Substitutions in an antibody Fv against an IS110-like transposase protein

The target is a transposase IS110-like N-terminal domain-containing protein from Actinomycetes.

Target sequence: MDVVHPRCAGIDCSKKDAKVCVRIQGHGRRGASSTVTTWGAMTSQILALREHLIAQKVTCVVIESTSDYWKPFYYLLDDELNMMLINASRVRNVPGRKTDVSDAAWLADLGAHGLVTASLVPPPPIRVGGK

Starting Fv, with VH and VL each numbered sequentially: VH: QVQLQESGPGLVKPSQTLSLTCSFSGFSLSTTNFSVGWIRQPSGKGLEWLAHIFWIDHKRYNPSLKSRLTISKDTSKNQVSLKITSVTAADTAVYFCAHSPQFINGYTYWGQGTLVTVSS VL: DIQMTQSTSSLSASVGDRVTITCRASQSISGLLNWYQQKPGKAVKLLIYYADFLASGVPSRFSGSGSGTDYTLTISSLQQEDFATYFCQQRRSGPRTFGQGTKLEIK

The two are predicted to dock like this:
């Protein structure tokens, strides 16, 4: 499978924090490197995450819409980063899903290979008006 | 194949509201993650960024003009619009719309621009 | 607000020259910097994004570099079609501020 986004991140949100995987494709026969870190859900921590992802030159950030916990991350990051909001049902049934710690790495892998399409999320008062 | 076309009034009197429309062909605003900006250029001068809208309806404005600017989208008409209230001669410029495709961090597609002159 | 300064407003050069155009930000923009080319009667063209990524269809003689506050656009061997005005733009903060432009003229 071809890599479409060689520098990609996956964000797995919970109530208190987010697990974030930065996946960087290696050169030649080298595989990808994946690093999982944990970031708080308060504004200052999300802005620190923004700086981290910018410094890594991440070009694609995948986040799933399982709950409302994605919203603070999405809206604070989408100005500077290329956010992809994906539908939870599209990732739930993909073979080889791992534990919650590995969910961020799974999202980054899906994004890196272009295996997911951004969700056309219906507009609530805080959503984009795509219909 | 992606094309943008600005539409505007050509001539506007001082104190009126300037309304501009950007129409898209080659893709649909209702099925594509996108972002669109408005940029203007007074004669013989540089580019001035005005506003930007994301597909999730997140909006950004030039802070020096923010009280006068409104950007919006109409996905059913495949259009993005900009309004500038209380215009003066300083608003005379060529106005461009530009599209940044998802995963490209820059205005990749530009319209040809539309001249707007503010004059009594 | 982040101010973008292109200290040289015009620059003269000959075909074949190596040309460097500079851009300085008033605070760190962490590589969120684009370069554009404008010619009269033509659509504005994106050359470089993320400071050093070459946009699709742009000749390899164009390159970008820099970090923090200081960025450069380099044309390794100037061609006749490269005479144009070049703008940098930051997208680090909400405003997408342009520099004032550098006009590249034939010597």
């Amino acid at each position: 499978m071809d890599v479409v986004h060689p520098r990609c991140a996956g964000i797995d949100c919970s109530k208190k924090d987010a697990k974030v995987c930065v996946r960087i494709q290696g050169h030649g026969r080298r595989g990808a490197s994946s690093t999982v870190t944990t970031w708080g859900a308060m504004t200052s921590q999300i802005l620190a995450l923004r700086e981290h992802l910018i410094a890594q030159k991440v070009t694609c950030v995948v986040i799933e819409s399982t709950s409302d916990y994605w919203k603070p991350f999405y809206y604070l990051l989408d100005d500077e980063l290329n956010m992809m909001l994906i539908n939870a049902s599209r990732v739930r049934n993909v073979p080889g899903r791992k534990t919650d710690v590995s969910d961020a790495a799974w999202l980054a892998d899906l994004g890196a290979h272009g295996l997911v399409t951004a969700s056309l999320v219906p507009p609530p008062p805080i959503r984009v008006g795509g219909k | 194949q992606v094309q943008l076309q600005e539409s505007g009034p050509g001539l506007v009197k001082p104190s009126q509201t300037l309304s501009l429309t950007c129409s898209f062909s080659g893709f649909s605003l209702s099925t594509t993650n996108f972002s669109v900006g408005w940029i203007r250029q007074p004669s013989g001068k540089g580019l001035e960024w005005l506003a930007h809208i994301f597909w999730i309806d997140h909006k950004r404005y030039n802070p020096s003009l923010k009280s006068r600017l409104t950007i919006s989208k109409d996905t059913s008409k495949n259009q993005v619009s900009l309004k500038i209230t209380s215009v003066t001669a300083a608003d005379t410029a060529v106005y461009f719309c530009a599209h940044s495709p998802q995963f490209i961090n820059g205005y990749t597609y530009w319209g040809q621009g539309t001249l707007v002159t503010v004059s009594s | 607000d982040i101010q973008m300064t292109q200290s040289t407003s015009s620059l003269s050069a000959s075909v074949g020259d190596r040309v460097t155009i500079t851009c300085r930000a008033s605070q760190s923009i962490s590589g969120l910097l684009n370069w554009y080319q404008q010619k009269p009667g033509k659509a504005v063209k994106l050359l470089i994004y993320y400071a050093d990524f070459l946009a699709s269809g742009v000749p390899s003689r164009f390159s970008g570099s820099g970090s923090g506050t200081d960025y450069t656009l380099t044309i390794s061997s100037l061609q006749q079609e490269d005479f144009a005005t070049y703008f940098c733009q930051q997208r680090r903060s909400g405003p997408r501020t342009f520099g004032q432009g550098t006009k590249l003229e034939i010597k």

Every structure described here, and every gain, loss or neutral effect, is a computational estimate rather than a measurement.

The first candidate, VH Q102→P, is predicted to be beneficial. In CDR-H3, the glutamine hydrogen-bonds to the backbone of target M83, whereas proline rests against target M84. The pose shifts, bringing VH N33 to target M84 and moving VH W55 from target L120 to Y74. Proline may help by stiffening the loop while offering the methionine a nonpolar surface. This candidate becomes the working design.

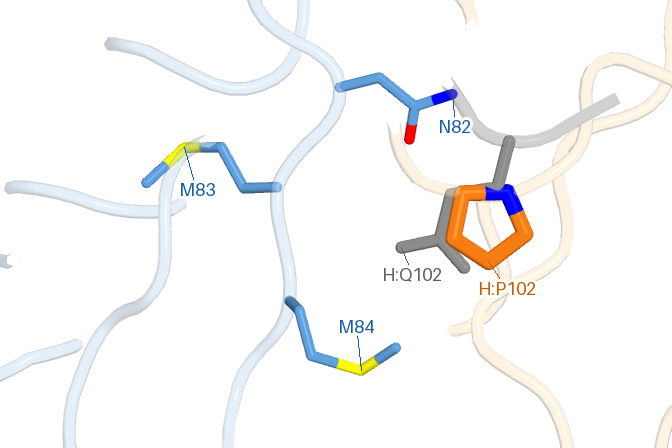
VH Q102→P beside target N82, M83 and M84, with the old side chain gray, the new one orange and target residues blue. These views use one predicted model apiece and draw its polar contacts as dashes; a bond that most other predictions lack is treated as absent in the text.

The predicted outcome of VH F54→D/VL R91→F is a large loss of binding. In the working design, VH F54 lies against target D78, and VL R91 hydrogen-bonds to the backbone of target D79 and E80. The candidate cannot be placed reliably, so its contacts are unknown. An aspartate facing this acidic stretch could be repelled, although the two substitutions cannot be judged separately.

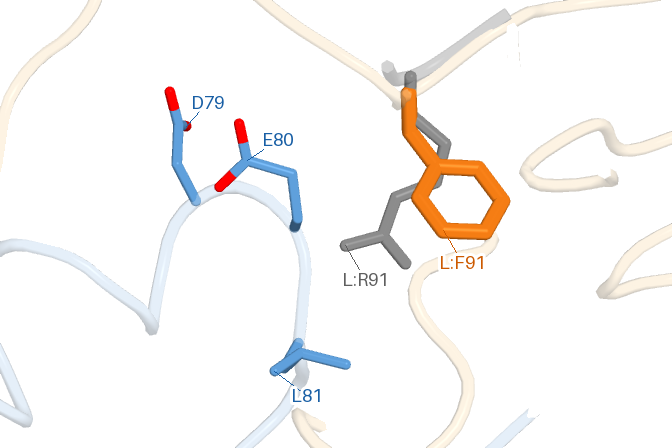
VL R91→F laid onto the working design's pose, with target D79, E80 and L81.

For VH N33→G/VH H58→L/VL L32→F, the computed verdict is strongly unfavorable. Glycine removes the side chain that meets target M84, and leucine cannot reproduce the histidine's hydrogen bond to target D78. Phenylalanine adds bulk where VL L32 fits against target I54 and E80. Any of these could matter, and there is no dependable pose to distinguish them.

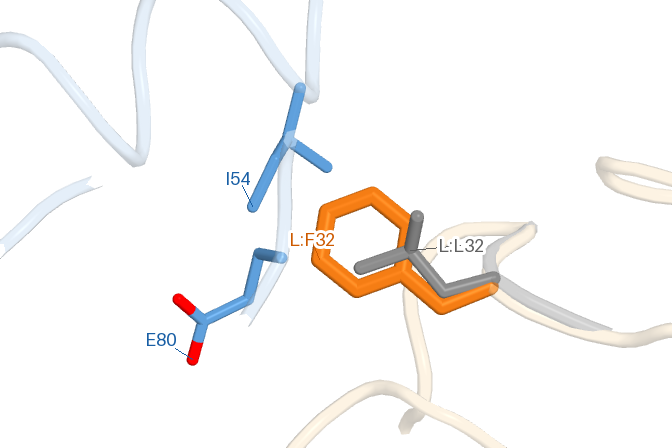
VL L32→F laid onto the working design's pose, with target I54 and E80.

The VH D57→P candidate is predicted to be highly detrimental. This CDR-H2 aspartate has no steady contact with the target, and the candidate's placement is uncertain, so contacts do not explain the loss. Proline restricts the backbone and may distort the loop that presents the neighboring VH I56 and H58.

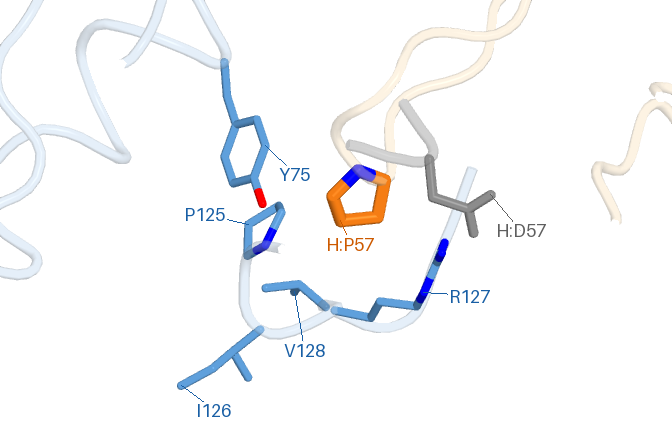
VH D57→P laid onto the working design's pose, with target Y75 and P125 through V128.

The modelled outcome of VH I104→L/VL L32→W/VL F53→L is much weaker binding. Beforehand, the backbone of VH I104 hydrogen-bonds to target N82, VL L32 touches target I54 and E80, and VL F53 rests on target T59. No reliable complex emerges afterward. Both aromatic replacements of VL L32 accompany large losses, suggesting limited room there, though neither is tested alone.

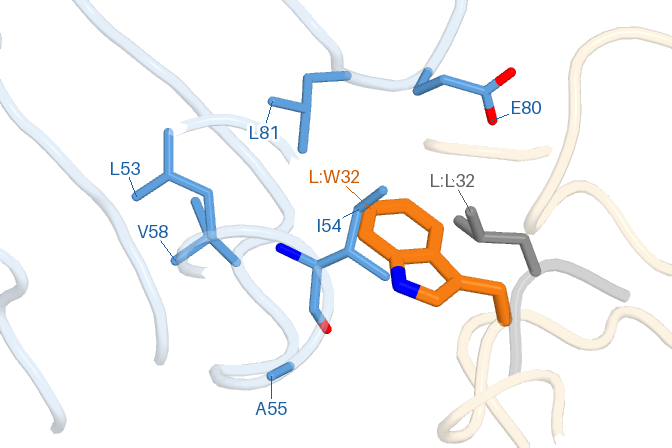
VL L32→W among target L53, I54, V58, E80 and L81.

For VH T31→W/VL R92→Y, the predicted binding verdict is very unfavorable. VH T31 only grazes target A118 and V121, while VL R92 forms a salt bridge with target E51 despite the nearby positive charge of target R50. Tyrosine gives up that charge pairing, and tryptophan may be hard to accommodate in CDR-H1. Without a trustworthy pose, both explanations remain tentative.

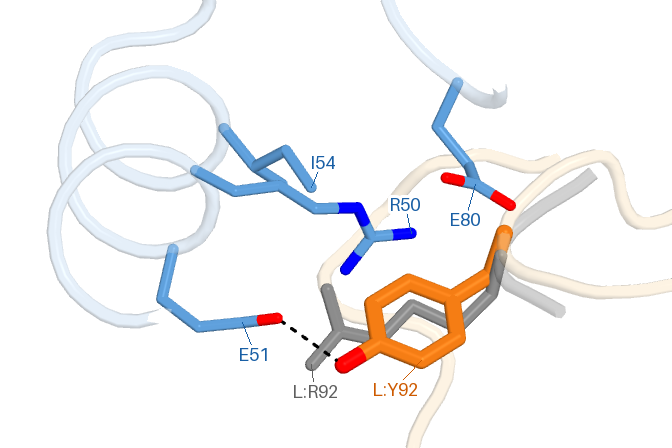
VL R92→Y near target R50, E51, I54 and E80.

The VH K59→W/VL D52→Y candidate is computed to be severely detrimental. VH K59 makes no consistent target contact, but VL D52, in CDR-L2, forms a salt bridge with target K57. Losing the carboxylate is the simplest explanation, although the candidate has no settled pose and the tryptophan could also disturb CDR-H2.

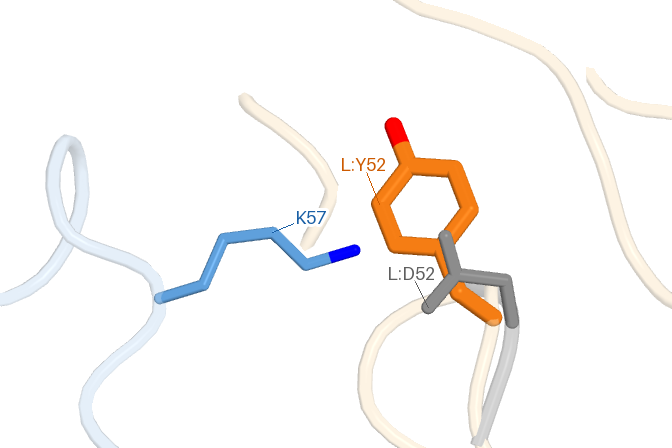
VL D52→Y laid onto the working design's pose, with target K57.

The expected outcome of VH W55→Y/VH S100→K/VL R92→G is a steep fall in binding. VH W55 hydrogen-bonds to target Y74 and also touches target L85 and P125, while VH S100 hydrogen-bonds to target N82. The new contacts cannot be assigned. A long lysine may not fit where serine does, and glycine cannot keep the salt bridge from VL R92 to target E51.

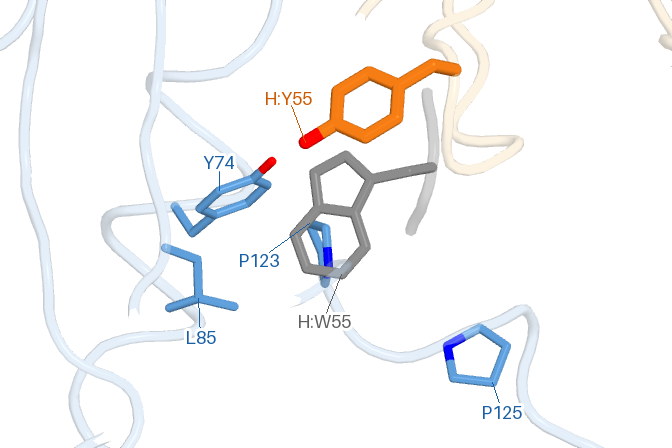
VH W55→Y with target Y74, L85, P123 and P125.

For VH F103→Q/VL D52→Y, the modelled verdict is strongly unfavorable. VH F103, in CDR-H3, sits in a largely nonpolar patch formed by target H5, C60, V62 and M84, which probably suits a polar glutamine poorly. The model finds no convincing placement, and because the salt bridge to target K57 is also removed, the loss cannot be assigned to either substitution.

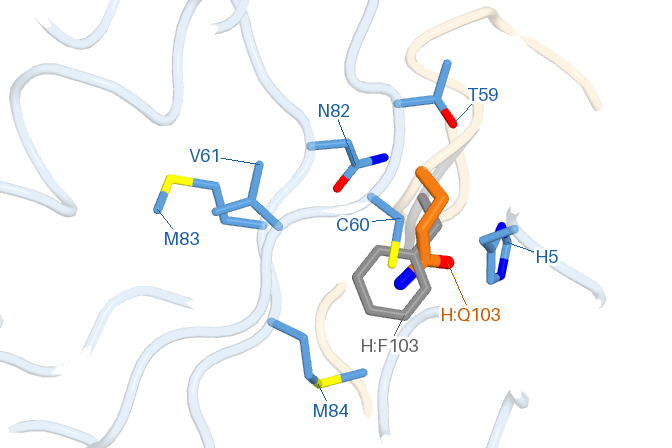
VH F103→Q laid onto the working design's pose, with target H5, T59 through V61, and N82 through M84.

The VH S35→R/VH F54→N/VL G94→T candidate is predicted to be beneficial. Where the CDR-H1 serine has no steady contact, arginine forms a salt bridge with target D78 and hydrogen-bonds to the backbone of target D78 and D79. VH N54 replaces an aromatic contact with a hydrogen bond to the same D78, while VL T94 loses the glycine's faint contact with target D79. The gain plausibly comes from giving an acidic patch a positive charge and hydrogen-bond donors, though no substitution is isolated. All three enter the working design.

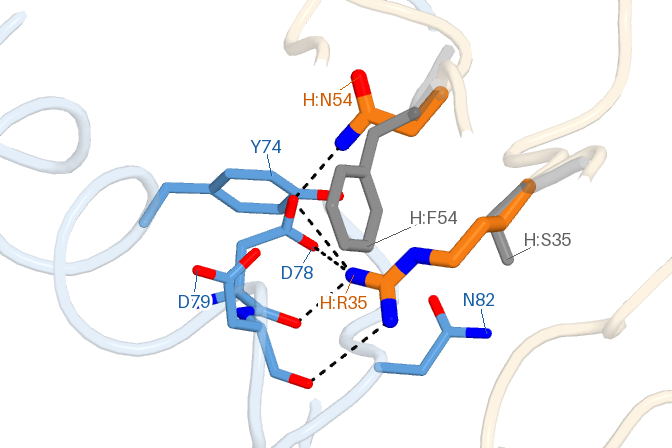
VH S35→R/VH F54→N with target Y74, D78, D79 and N82.

The computed outcome of VL R92→P is a large loss of binding. The salt bridge to target E51 disappears, proline merely brushes target E80, and the adjacent VL R91 loses its hydrogen bond to that residue's backbone. Proline may reshape CDR-L3, but tyrosine and glycine at this position also accompany large losses, which points to the missing charge pair as a shared cause.

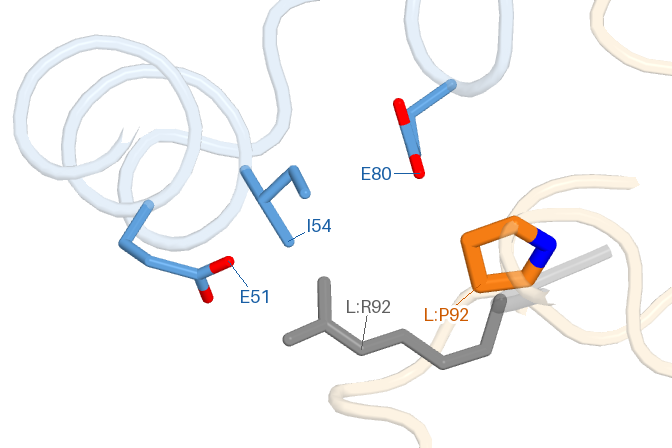
VL R92→P beside target E51, I54 and E80.

For VH N33→L/VH R60→T, the predicted verdict is very unfavorable. Leucine touches target M84 and V121 but gives up the asparagine's hydrogen bond to the backbone of target L85. Threonine hardly reaches target D79, with which the arginine forms a salt bridge. Backbone hydrogen bonds from CDR-H3 to target N82 are lost too, so the new nonpolar contacts seem a poor exchange for the polar ones.

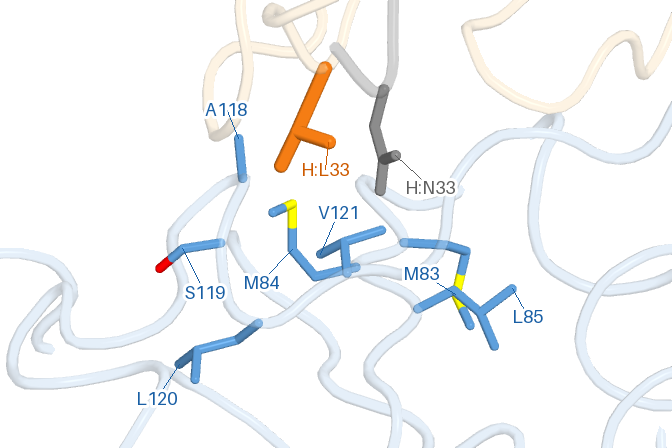
VH N33→L with target M83 through L85 and A118 through V121.

The VH F103→Y/VH N105→H/VL R91→V candidate is modelled as detrimental. Tyrosine stays against target H5, C60 and M84 but loses contact with target V62 and the backbone hydrogen bond to target N82, perhaps because its hydroxyl changes how the ring sits. Histidine turns the asparagine's marginal contact with target E80 into a hydrogen bond to its backbone, while valine loses such a bond. The individual contributions are unresolved.

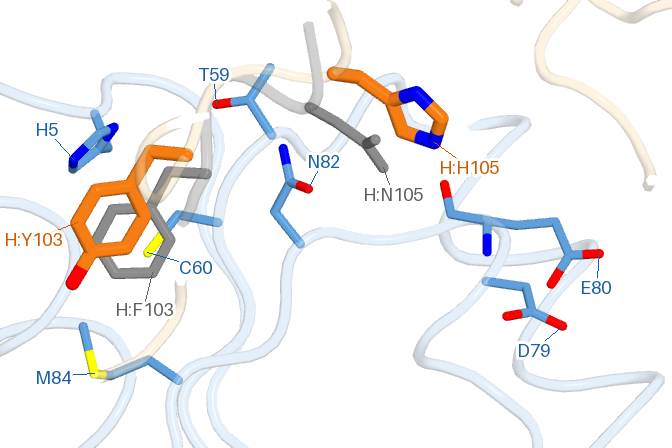
VH F103→Y/VH N105→H with target H5, C60, E80, N82 and M84.

The predicted outcome of VH W55→L/VL R91→S is a gain in binding. Leucine only skims target Y74, giving up the tryptophan's hydrogen bond and packing, and serine loses the arginine's hydrogen bond to the backbone of target E80. These local losses do not explain the gain. Elsewhere, however, VH N54 gains a hydrogen bond to target Y74, VH N33 packs against target L85, and VH F103 reaches target V61, although VH H58 loses its bond to target D78. Smaller side chains may let the surrounding loops settle more favorably. Both substitutions join the working design.

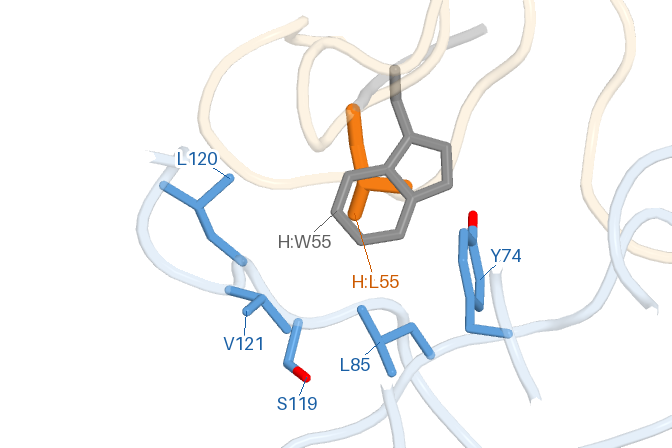
VH W55→L with target Y74, L85 and S119 through V121.

For VH N54→L/VH I56→W/VH N105→H, the computed binding verdict is unfavorable. Leucine touches target D78 but cannot keep the asparagine's hydrogen bonds to target Y74 and D78. Tryptophan retains target W70 while trading Y74 and Y75 for L85 and P124. Histidine bonds to the backbone of target T59 instead of D79 and E80, and the salt bridge to target D79 passes from VH R60 to VH R35. Disruption of the polar network around the acidic stretch is a plausible cause.

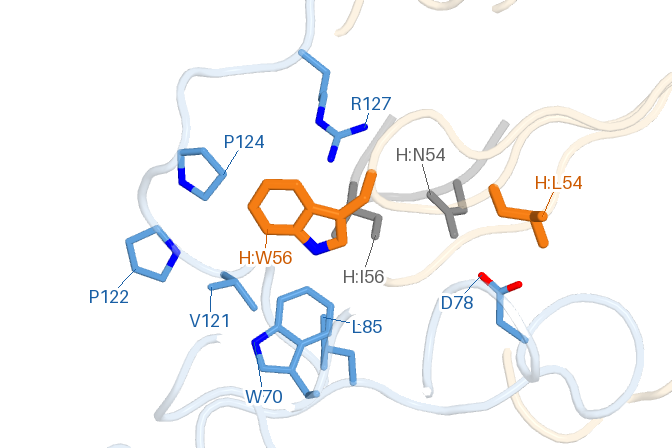
VH N54→L/VH I56→W with target W70, D78, L85 and P124.

The VH S30→W candidate is predicted to be inconsequential. Serine has no stable contact, whereas tryptophan lies against target P123 and P124. Aromatic rings often pair well with proline, but this contact may be too peripheral to matter. The working design keeps its serine.

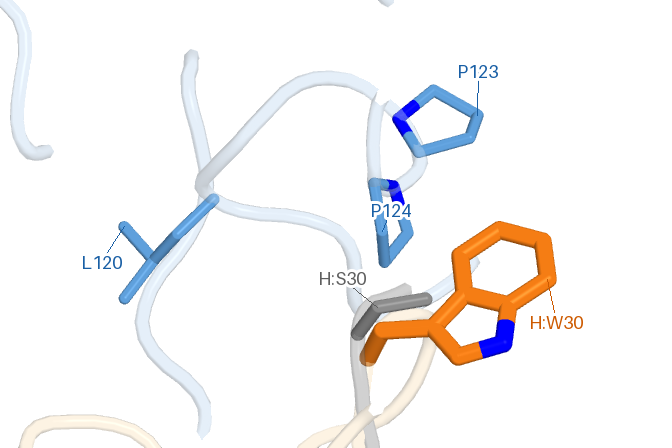
VH S30→W beside target L120, P123 and P124.

The expected outcome of VH V36→A/VH I56→F/VL F53→I is no real change in binding. Neither residue at VH position 36 steadily engages the target. VH F56 keeps target W70 and Y74 and exchanges Y75 for L85 and P125, while VH N33 loses its packing against target L85. VL I53 rests on target T59 as phenylalanine does. These look like roughly even exchanges, and none is carried forward.

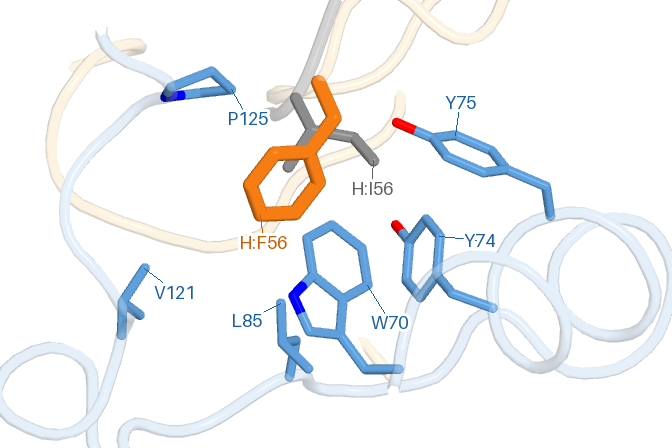
VH I56→F with target W70, Y74, Y75, L85 and P125.

The best design overall carries VH S35→R/VH F54→N/VH W55→L/VH Q102→P/VL R91→S/VL G94→T and is predicted to bind far better than the starting Fv.

Final sequence: VH: QVQLQESGPGLVKPSQTLSLTCSFSGFSLSTTNFRVGWIRQPSGKGLEWLAHINLIDHKRYNPSLKSRLTISKDTSKNQVSLKITSVTAADTAVYFCAHSPPFINGYTYWGQGTLVTVSS VL: DIQMTQSTSSLSASVGDRVTITCRASQSISGLLNWYQQKPGKAVKLLIYYADFLASGVPSRFSGSGSGTDYTLTISSLQQEDFATYFCQQSRSTPRTFGQGTKLEIK

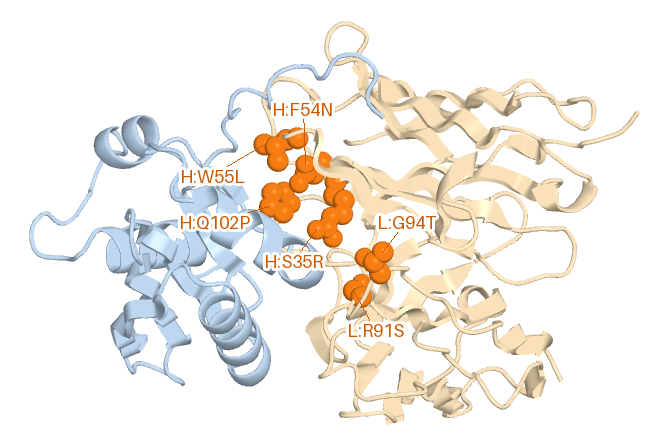
The whole final complex, with the target pale blue, the binder pale orange and side chains that differ from the start as orange spheres.

The predictions favor a binder that meets target D78, D79 and E80 with positive charges and hydrogen-bond donors: arginine at VH 35, VH 60 and VL 96, and asparagine at VH 54 and VH 105. They also favor keeping the salt bridges from VL R92 to target E51 and from VL D52 to target K57, with firmer evidence for VL R92, which is tested alone. The CDR-H3 backbone holds target N82, and VH N33 bonds to the backbone of target L85.

For nonpolar contact, the predictions favor proline at VH 102 against target M84, phenylalanine at VH 103 against target C60, V61, V62 and M84, and isoleucine or phenylalanine at VH 56 beside target W70 and Y74. The smaller leucine at VH 55 and serine at VL 91 are favored as a pair. Proline at VH 57 or VL 92 is strongly disfavored. Judging only from combined substitutions, the predictions also argue against an acidic residue at VH 54, an aromatic ring at VL 32, histidine at VH 105 and a more polar side chain at VH 103.